# Substitutions in an antibody Fv against an HMA domain

The starting design was an antibody Fv, a pair of heavy and light variable domains, and the model could not place it reliably on its target. That target was an HMA domain-containing protein from Actinomycetes, of which the sequence here may be a single domain. All structures and effects on binding described below were inferred by computation, not observed in an experiment.

Target sequence: MTTTYDVTGMTCAHCVAAVTEELSALDGVTDVTVDLVAGGTSHVTVTGDTSSDAVREAVAEAGYALA

Starting design: VH: QVQLQESGAGLVKPSETLSLTCGVAGGSIRFYFWSWIRQPPGKGLEWIGEIDSDGSTNYNPSLKSRVTISVDTSKSQFSLKLSSVTAADTAVYYCARVTRASDDGGYFQYWGQGTLVTVSS VL: DIQMTQSPSILSASVGDRVTITCRASQSIGNALAWYQQKPGKAPTLVIYDANRLQSGVPSRFSGTESGTEFTLTISSLQPDDFATYYCQQALSLPATFGQGTKLEIK

A model of the two together, with the target as the first chain:
Amino acid sequence: MTTTYDVTGMTCAHCVAAVTEELSALDGVTDVTVDLVAGGTSHVTVTGDTSSDAVREAVAEAGYALA
Amino acid sequence: QVQLQESGAGLVKPSETLSLTCGVAGGSIRFYFWSWIRQPPGKGLEWIGEIDSDGSTNYNPSLKSRVTISVDTSKSQFSLKLSSVTAADTAVYYCARVTRASDDGGYFQYWGQGTLVTVSS
Amino acid sequence: DIQMTQSPSILSASVGDRVTITCRASQSIGNALAWYQQKPGKAPTLVIYDANRLQSGVPSRFSGTESGTEFTLTISSLQPDDFATYYCQQALSLPATFGQGTKLEIK
């Protein structure tokens, strides 16, 4: 299953790396891709069997927020 | 959730080197910058410097001649050495994880509990 | 270095009050500003990032605004748990720099 999330607060490559690491550590996640829009709403695509609540917590752990 | 814990000697003699270690648990040390921040008793906060997991450092220019920050990813630890200390270096020392807000700046989302280091003869 | 100036240094207020703390940057920092709460004997905790975004787990009574180089932290209805020292911090460039702090005391 592939779901795209809108994420705010991401500005740079270090932000992408942090979000990708946190999401990839979730059980059931097999792939994460990020379309970075610095200063706006970035698009994070998660592939795997996971919940939107788990994704929200992982993004918050990295220091950002679902829109 | 990541947890940070400072450790090291709480008393250091003048002219010697202050040495602290921050242990990182409950999360990855990779893909983040890690900072040391200090607070003299009853005073405000001063950023000391930062390191990422590849060993790249940035130091506060006010301290950089005396500061060394290092990382050991295999132990999930990073450390601070501050040389030639005086009474002015007495402070609570915190380690923190950086959340990048720009290419060169960031916020401190997670903090250790802090450890007091007293410089006294 | 970017200097951050907070006011007031001490603020006395009662439970239920609306309080505002101000921070001014010495130059433009966009929205790259954070607010921290620190209780005695404890580490600071992040309250607001990006000038007006609430950190996860922070009550909605906290809010932040920006106008040019002036930033505010507002608590809409003060609770007993909110008595603490508050620091602003610019997050645009290194070195990271903090305001001097505002001690929020019970009246």
């Amino acid at each position: 299953m592939t779901t795209t999330y809108d994420v705010t607060g991401m500005t740079c490559a270090h932000c992408v790396a942090a979000v990708t690491e946190e999401l990839s550590a979730l059980d059931g996640v097999t792939d994460v891709t990020v379309d970075l829009v610095a200063g706006g709403t970035s698009h994070v695509t998660v592939t795997g069997d996971t919940s939107s609540d788990a994704v929200r917590e992982a993004v918050a752990e990295a220091g950002y927020a679902l829109a | 959730q990541v947890q940070l814990q400072e450790s090291g000697a709480g008393l250091v003699k003048p002219s010697e080197t202050l040495s602290l270690t921050c242990g990182v648990a409950g999360g990855s040390i990779r893909f983040y910058f890690w900072s040391w921040i200090r607070q003299p008793p009853g005073k405000g906060l001063e950023w000391i410097g930062e390191i990422d997991s590849d060993g790249s450092t940035n130091y506060n220019p006010s301290l950089k001649s005396r500061v060394t920050i290092s990382v050991d990813t295999s132990k999930s630890q990073f450390s601070l050495k501050l040389s030639s200390v005086t009474a002015a270096d007495t402070a609570v020392y915190y380690c923190a994880r950086v959340t990048r807000a720009s290419d060169d700046g960031g916020y401190f989302q997670y903090w250790g509990q802090g450890t007091l280091v007293t410089v006294s003869s | 270095d970017i200097q951050m100036t907070q006011s007031p240094s001490i603020l006395s207020a009662s439970v239920g009050d609306r309080v505002t703390i101000t921070c001014r940057a010495s130059q433009s920092i966009g929205n790259a500003l954070a607010w921290y709460q620190q209780k005695p004997g404890k580490a600071p905790t992040l309250v607001i990032y990006d000038a007006n975004r609430l950190q996860s787990g922070v009550p909605s009574r906290f809010s932040g605004t920006e106008s040019g180089t002036e930033f505010t932290l507002t608590i809409s209805s003060l609770q007993p748990d909110d008595f603490a020292t508050y620091y602003c911090q610019q997050a645009l460039s290194l070195p990271a720099t903090f305001g001097q702090g505002t001690k929020l005391e019970i009246k």

Residues are numbered sequentially along each chain, not by an antibody scheme. Antibody residues are labelled heavy or light, and all others belong to the target. In each round, a script made one or two substitutions in the template, meaning the best design so far.

## Round 1: heavy Tyr32→Trp / heavy Arg100→Met

Heavy Tyr32→Trp / heavy Arg100→Met gave a poorer predicted binder, so the starting design remained the template. The pair enlarged an aromatic ring in the CDR-H1 loop and removed a positive charge from CDR-H3. Neither design could be placed reliably, so contacts could not explain the decline.

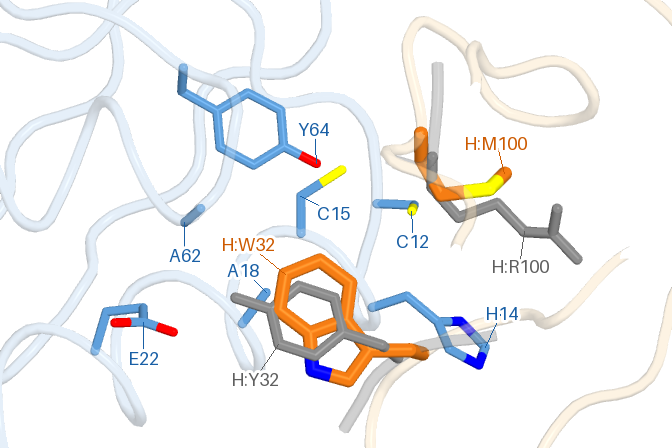
Heavy Tyr32→Trp / heavy Arg100→Met near target His14, Ala18, Glu22 and Tyr64, with old side chains gray, new ones orange and target residues blue. These views use one predicted model apiece and draw its polar contacts as dashes; the discussion ignores those that don't recur across predictions.

## Round 2: light Tyr49→Trp

With light Tyr49→Trp, the design was more likely to bind, by the model, and became the template. Where there had been no dependable placement, this framework position now rested against Tyr64 and Ala65 in a target loop. Tryptophan's larger ring system may have offered a better surface for that aromatic ring and its small nonpolar neighbor.

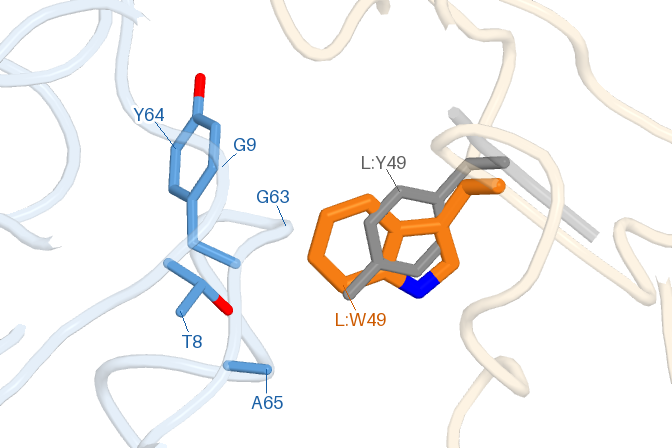
Light Tyr49→Trp with target Gly63, Tyr64 and Ala65.

## Round 3: heavy Tyr110→Phe

Heavy Tyr110→Phe left predicted binding about the same and was not kept. The CDR-H3 tyrosine had both lain against target Glu61 and hydrogen-bonded to it. Phenylalanine, lacking the hydroxyl, kept only the packing. Meanwhile the heavy Val2 backbone bonded to Glu61, and heavy Arg100 met His14. Either the hydroxyl mattered little or these gains offset its loss.

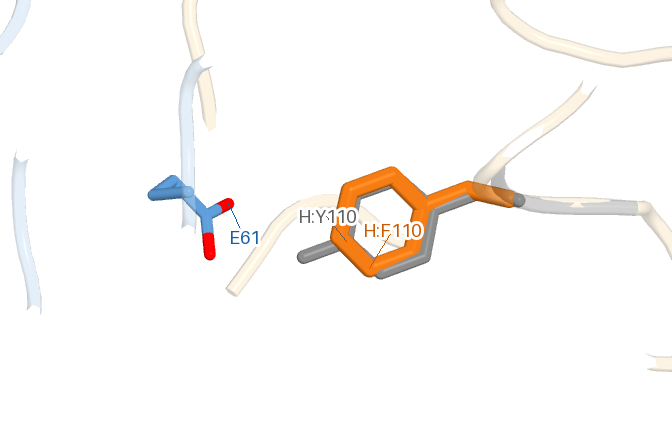
Heavy Tyr110→Phe beside target Glu61.

## Round 4: heavy Ser28→Asn

After heavy Ser28→Asn, the design was about as likely to bind, by the model, and the template stood. Serine in CDR-H1 had only grazed Glu21 on a target helix, whereas the longer asparagine formed a hydrogen bond to it. Such a bond replaces bonds to water, which may explain why it brought no clear benefit.

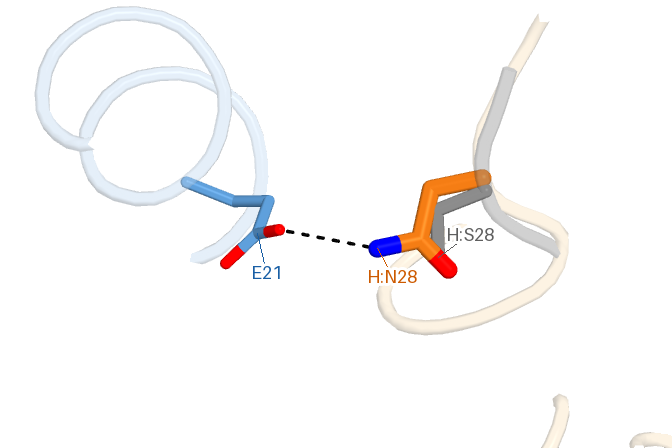
Heavy Ser28→Asn beside target Glu21.

## Round 5: heavy Phe31→Val / heavy Thr99→Val

Heavy Phe31→Val / heavy Thr99→Val produced a better predicted binder, and both substitutions entered the template. Heavy Phe31 had leaned on target Ala17 and Glu21. The smaller valine kept both and added Ala18, while neighboring heavy Arg30 gained a salt bridge to Glu21, suggesting a closer fit of CDR-H1 to the helix.

In CDR-H3, heavy Val99 touched Gly63 and Tyr64 as threonine had, with a similar shape but a methyl in place of the hydroxyl. Heavy Gln109 lost a hydrogen bond to the Ala60 backbone. Neither valine was tested alone, so neither could take the credit.

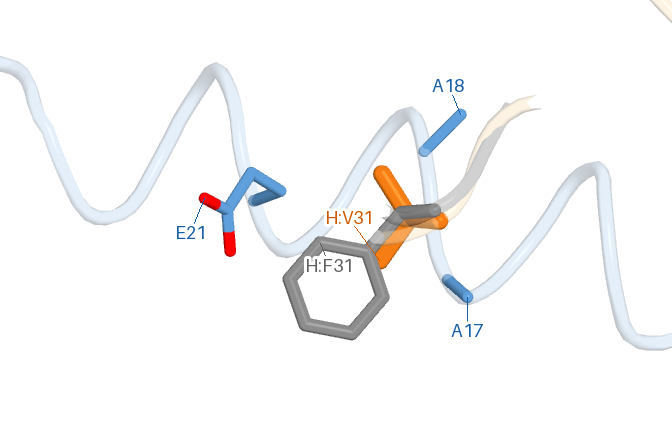
Heavy Phe31→Val with target Ala17, Ala18 and Glu21.

## Round 6: heavy Arg100→Phe / heavy Tyr107→Trp

By the model, heavy Arg100→Phe / heavy Tyr107→Trp made binding more likely, and the pair was carried forward. Arginine had lain against target Cys12 and His14. Phenylalanine met only His14 of the two and preserved the position's backbone hydrogen bond to Tyr64. Heavy position 107 had no lasting target contact before or after.

Elsewhere, heavy Val31 lost Ala18, and light Trp49 lost a contact with Gly63. The gain therefore was not explained by added contacts. An aromatic ring may have suited the histidine, though an indirect effect of heavy Trp107 on the loop was also possible.

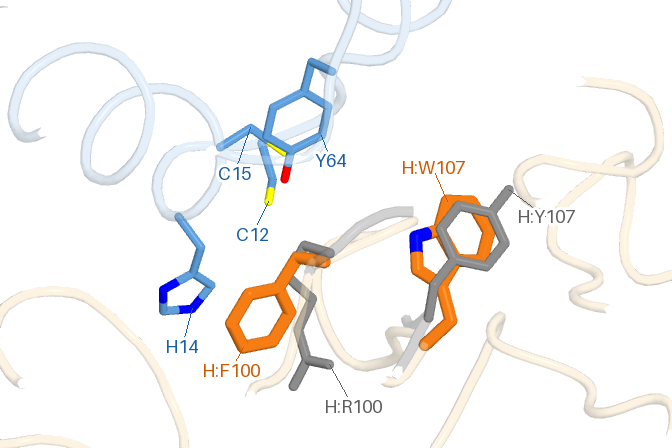
Heavy Arg100→Phe / heavy Tyr107→Trp with target Cys12, His14, Cys15 and Tyr64.

## Round 7: heavy Gln109→Leu

Heavy Gln109→Leu yielded a comparable predicted binder and was set aside. Glutamine's hydrogen bond to the target Glu61 backbone gave way to glancing contacts with Ala60, Glu61 and Gly63, and heavy Arg97 lost its salt bridge to Glu61. New contacts may have compensated: the heavy Val2 backbone bonded to Glu61, heavy Ser28 settled against Glu21, and light Trp49 reached Gly9.

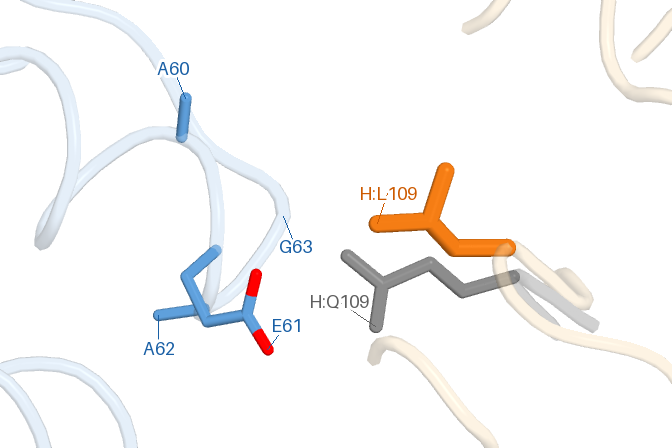
Heavy Gln109→Leu with target Ala60, Glu61, Ala62 and Gly63.

## Round 8: heavy Phe100→Ile

Heavy Phe100→Ile made the design less likely to bind, by the model, so phenylalanine stayed. Isoleucine retained the target His14 contact and the backbone bond to Tyr64, and added Cys12. Heavy Val31 also gained Ala18 and heavy Tyr32 gained Ala62, but the backbone of heavy Ser102 lost its hydrogen bond to Thr11. The extra packing apparently could not replace that bond, the flat ring beside His14, or both.

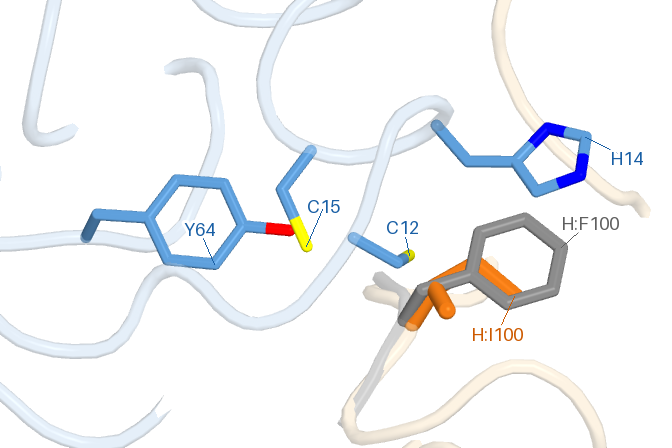
Heavy Phe100→Ile with target Cys12, His14, Cys15 and Tyr64.

## Round 9: heavy Phe33→Lys / heavy Gln109→Arg

The variant carrying heavy Phe33→Lys / heavy Gln109→Arg was a much poorer predicted binder and was dropped. Heavy Phe33 had pressed against target His14, which lysine only brushed. Arginine bonded to the backbone of Ala60, where glutamine had bonded to that of Glu61.

Heavy Asp103 gained packing with Cys12 and His14 and a hydrogen bond to His14, while heavy Ser102 lost its bond to Thr11. Trading a ring for a flexible, charged chain was a plausible cause, but the two substitutions were not separated.

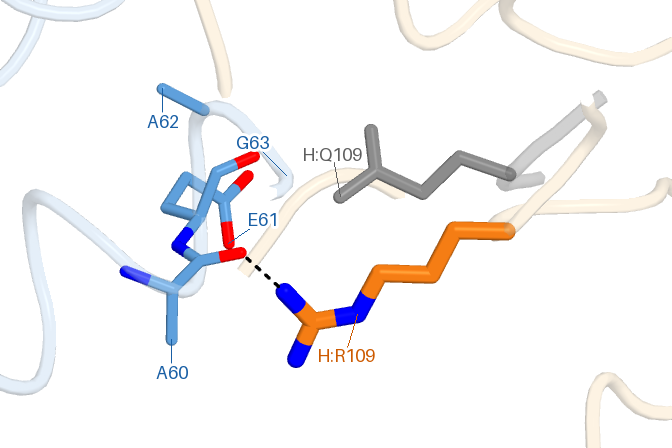
Heavy Gln109→Arg with target Ala60, Glu61, Ala62 and Gly63.

## Round 10: heavy Phe33→Met / light Trp49→Phe

Heavy Phe33→Met / light Trp49→Phe left the design far less likely to bind, by the model, and the template was unchanged. Methionine lost the contact with target His14 and found no stable substitute. On the light chain, phenylalanine gave up Tyr64 and Ala65 and merely skimmed Gly63. Two separate patches of aromatic packing vanished together, and either could have driven the drop.

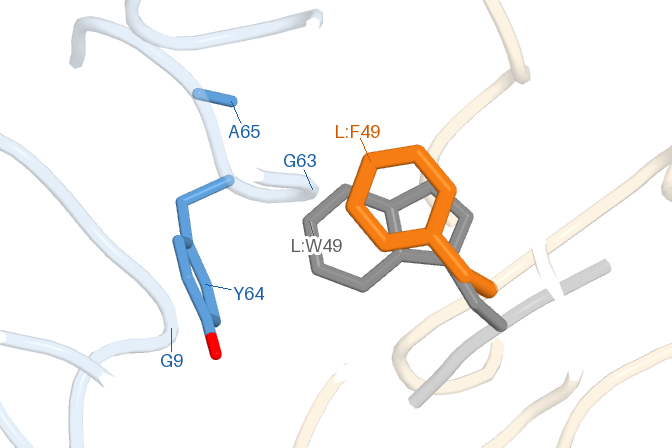
Light Trp49→Phe with target Gly9, Gly63, Tyr64 and Ala65.

## Round 11: heavy Asp103→Gln

Heavy Asp103→Gln made no clear difference to predicted binding and was not adopted. Aspartate in CDR-H3 had made only faint contact with target Thr11, Cys12 and His14, and glutamine did the same with the last two. This peripheral position seemed not to need its negative charge.

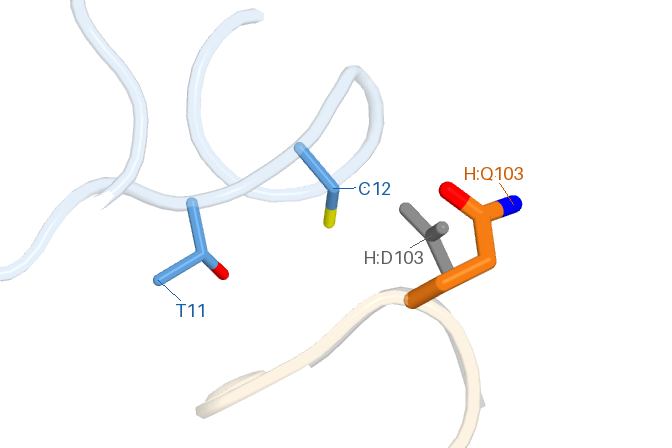
Heavy Asp103→Gln with target Thr11 and Cys12.

## Round 12: heavy Phe33→Leu / heavy Tyr110→Ala

Combining heavy Phe33→Leu / heavy Tyr110→Ala gave a poorer predicted binder, which was discarded. Leucine did not maintain the contact with target His14, and alanine lost both the packing and the hydrogen bond at Glu61. Heavy Val31 gained Ala18 and heavy Tyr32 gained Ala62, but heavy Val99 left Tyr64 and heavy Ser102 lost its bond to Thr11. Removing the two rings appeared to loosen the hold of CDR-H3, though their shares were unknown.

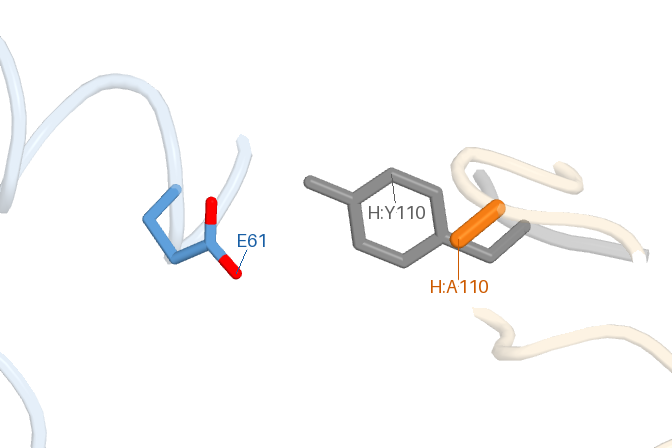
Heavy Tyr110→Ala beside target Glu61.

## Round 13: heavy Val99→Phe

With heavy Val99→Phe, binding became far less likely, by the model, and valine was retained. Both side chains contacted target Gly63 and Tyr64, but hydrogen bonds disappeared between heavy Ser102 and Thr11 and between heavy Gln109 and the Glu61 backbone. The ring was probably too large for the space and pushed the surrounding loop away from its partners.

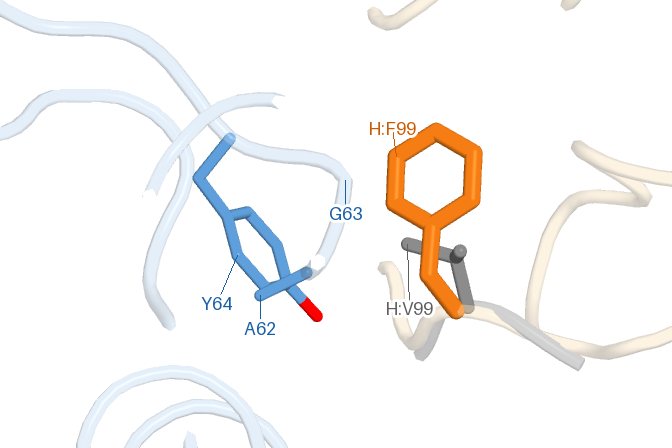
Heavy Val99→Phe with target Ala62, Gly63 and Tyr64.

## Round 14: heavy Arg97→Asn

Heavy Arg97→Asn resulted in a much poorer predicted binder and was rejected. Arginine, at the base of CDR-H3, had held target Glu61 through a salt bridge to its side chain and a hydrogen bond to its backbone. With the shorter, neutral asparagine, the model could no longer settle on a placement. This suggested that the arginine anchored the interface.

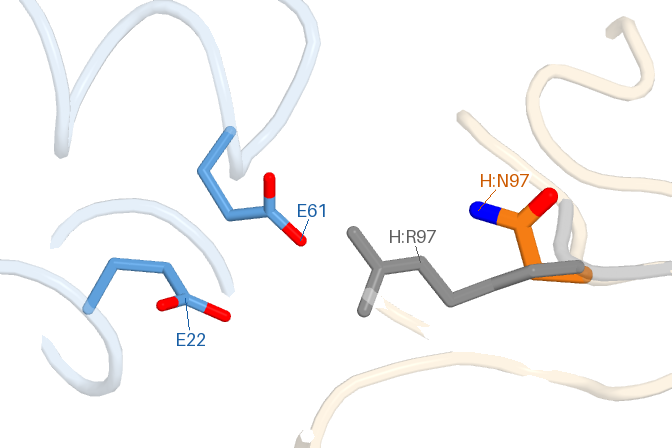
Heavy Arg97→Asn, overlaid on the template's pose, with target Glu22 and Glu61.

## Round 15: heavy Tyr32→Arg

The design with heavy Tyr32→Arg was less likely to bind, by the model, so tyrosine remained. Tyrosine had rested on target Ala18 and hydrogen-bonded to Glu22. Arginine lay against both and formed a salt bridge with Glu22. The contacts alone did not explain the decline, but the cost of immobilizing a flexible side chain and stripping water from two charges may have outweighed their attraction.

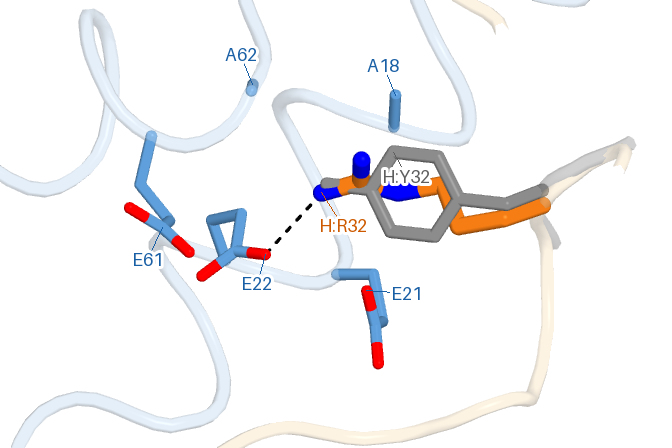
Heavy Tyr32→Arg with target Ala18, Glu21, Glu22 and Glu61.

## Round 16: heavy Asp103→Trp

Heavy Asp103→Trp was a poorer predicted binder than the template and went no further. In place of aspartate's fleeting contacts with target Thr11, Cys12 and His14, tryptophan sat against Cys12 and Ala13. Firmer packing did not account for this outcome. Perhaps the bulky ring was awkward to accommodate at the edge of the site.

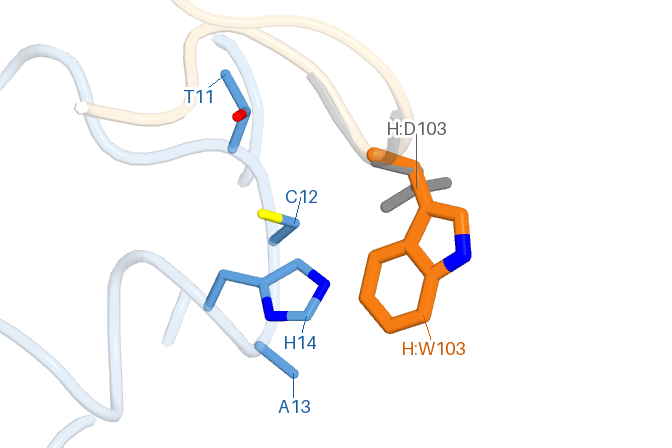
Heavy Asp103→Trp with target Thr11, Cys12, Ala13 and His14.

## Round 17: heavy Ser28→His / heavy Val99→Leu

Heavy Ser28→His / heavy Val99→Leu made the design much less likely to bind, by the model, and neither was kept. In this template heavy Ser28 hydrogen-bonded to target Glu21, whereas histidine only lay against it. Leucine kept valine's contact with Tyr64 but lost Gly63.

Hydrogen bonds also broke along CDR-H3, from heavy Phe100 to Tyr64, heavy Ser102 to Thr11 and heavy Gln109 to Glu61. The resemblance to round 13 pointed to crowding at heavy position 99, although the histidine may have contributed.

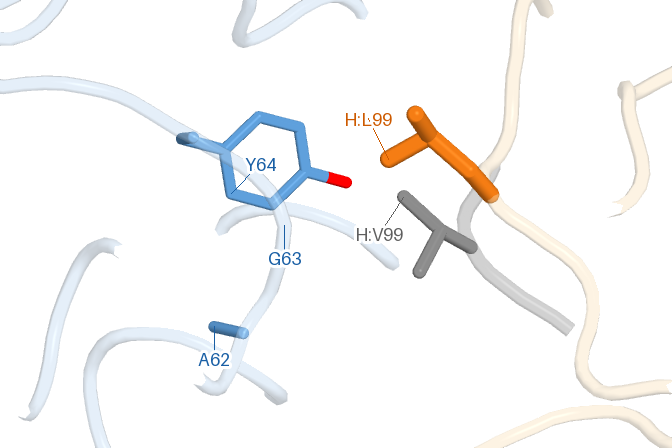
Heavy Val99→Leu with target Ala62, Gly63 and Tyr64.

## Round 18: heavy Val31→Tyr / heavy Tyr32→His

Heavy Val31→Tyr / heavy Tyr32→His gave a far poorer predicted binder, leaving the template as it was. The new tyrosine kept valine's contact with target Glu21 but lost Ala17. Histidine still met Ala18 but lacked the bond to Glu22, and heavy Ser102 again lost its bond to Thr11. Added bulk at one position and shorter reach at the next may together have spoiled the fit to the helix.

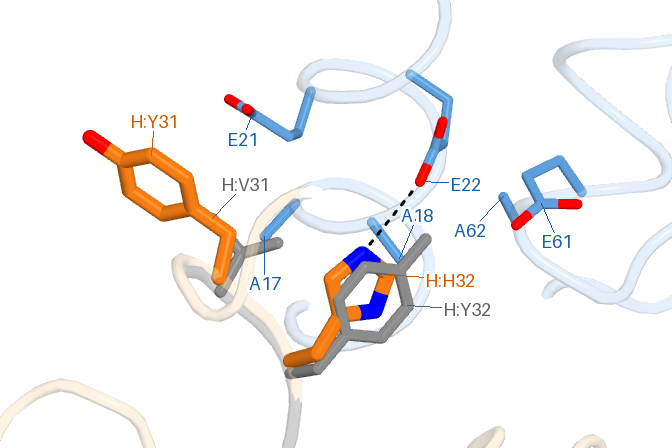
Heavy Val31→Tyr / heavy Tyr32→His with target Ala17, Ala18, Glu21 and Glu22.

## The final design

The best design was the template from round 6, carrying light Tyr49→Trp / heavy Phe31→Val / heavy Thr99→Val / heavy Arg100→Phe / heavy Tyr107→Trp. It was a far better predicted binder than the start, with an interface modelled at moderate confidence.

Final design: VH: QVQLQESGAGLVKPSETLSLTCGVAGGSIRVYFWSWIRQPPGKGLEWIGEIDSDGSTNYNPSLKSRVTISVDTSKSQFSLKLSSVTAADTAVYYCARVVFASDDGGWFQYWGQGTLVTVSS VL: DIQMTQSPSILSASVGDRVTITCRASQSIGNALAWYQQKPGKAPTLVIWDANRLQSGVPSRFSGTESGTEFTLTISSLQPDDFATYYCQQALSLPATFGQGTKLEIK

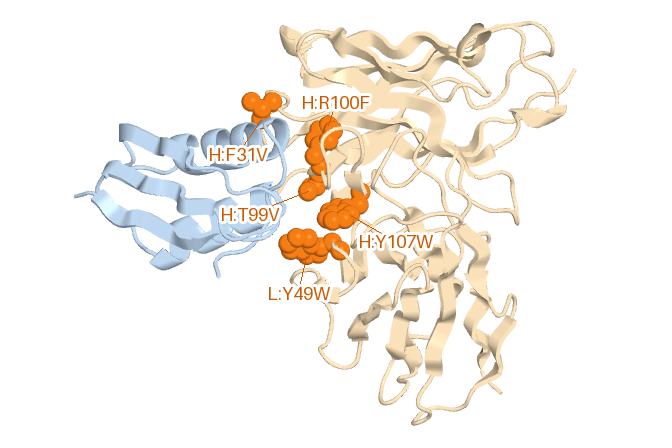
The whole final complex, with the target pale blue, the antibody pale orange and side chains that differ from the start as orange spheres.

## What this target wants from a binder

The predictions favored a long, positive side chain at heavy position 97, where arginine gripped target Glu61. Heavy Gln109 and heavy Tyr110 also bonded to that glutamate but tolerated leucine and phenylalanine, respectively.

They also favored aromatic rings: heavy Phe33 and heavy Phe100 against His14, and light Trp49 against Tyr64 and Ala65. Every replacement of heavy Phe33 weakened or removed its contact, although each came with a second substitution. Compact valines suited heavy position 99, against Gly63 and Tyr64, and, on paired evidence only, heavy position 31, against Ala17 and Glu21.

Polar contacts completed the modelled site. Heavy Tyr32 bonded to Glu22 while covering Ala18, heavy Ser28 and heavy Arg30 engaged Glu21, and light Arg53 reached Thr8. The backbones of heavy Ala101 and heavy Ser102 bonded to Thr11, and loss of the serine's bond recurred among poorer predicted binders.

The predictions argued against shortening and neutralizing heavy Arg97, removing the rings around His14, replacing heavy Tyr32, or placing bulky side chains at heavy positions 31, 99 and 103. They favored side chains that fitted their space and preserved the CDR-H3 backbone bonds over those that simply added a contact.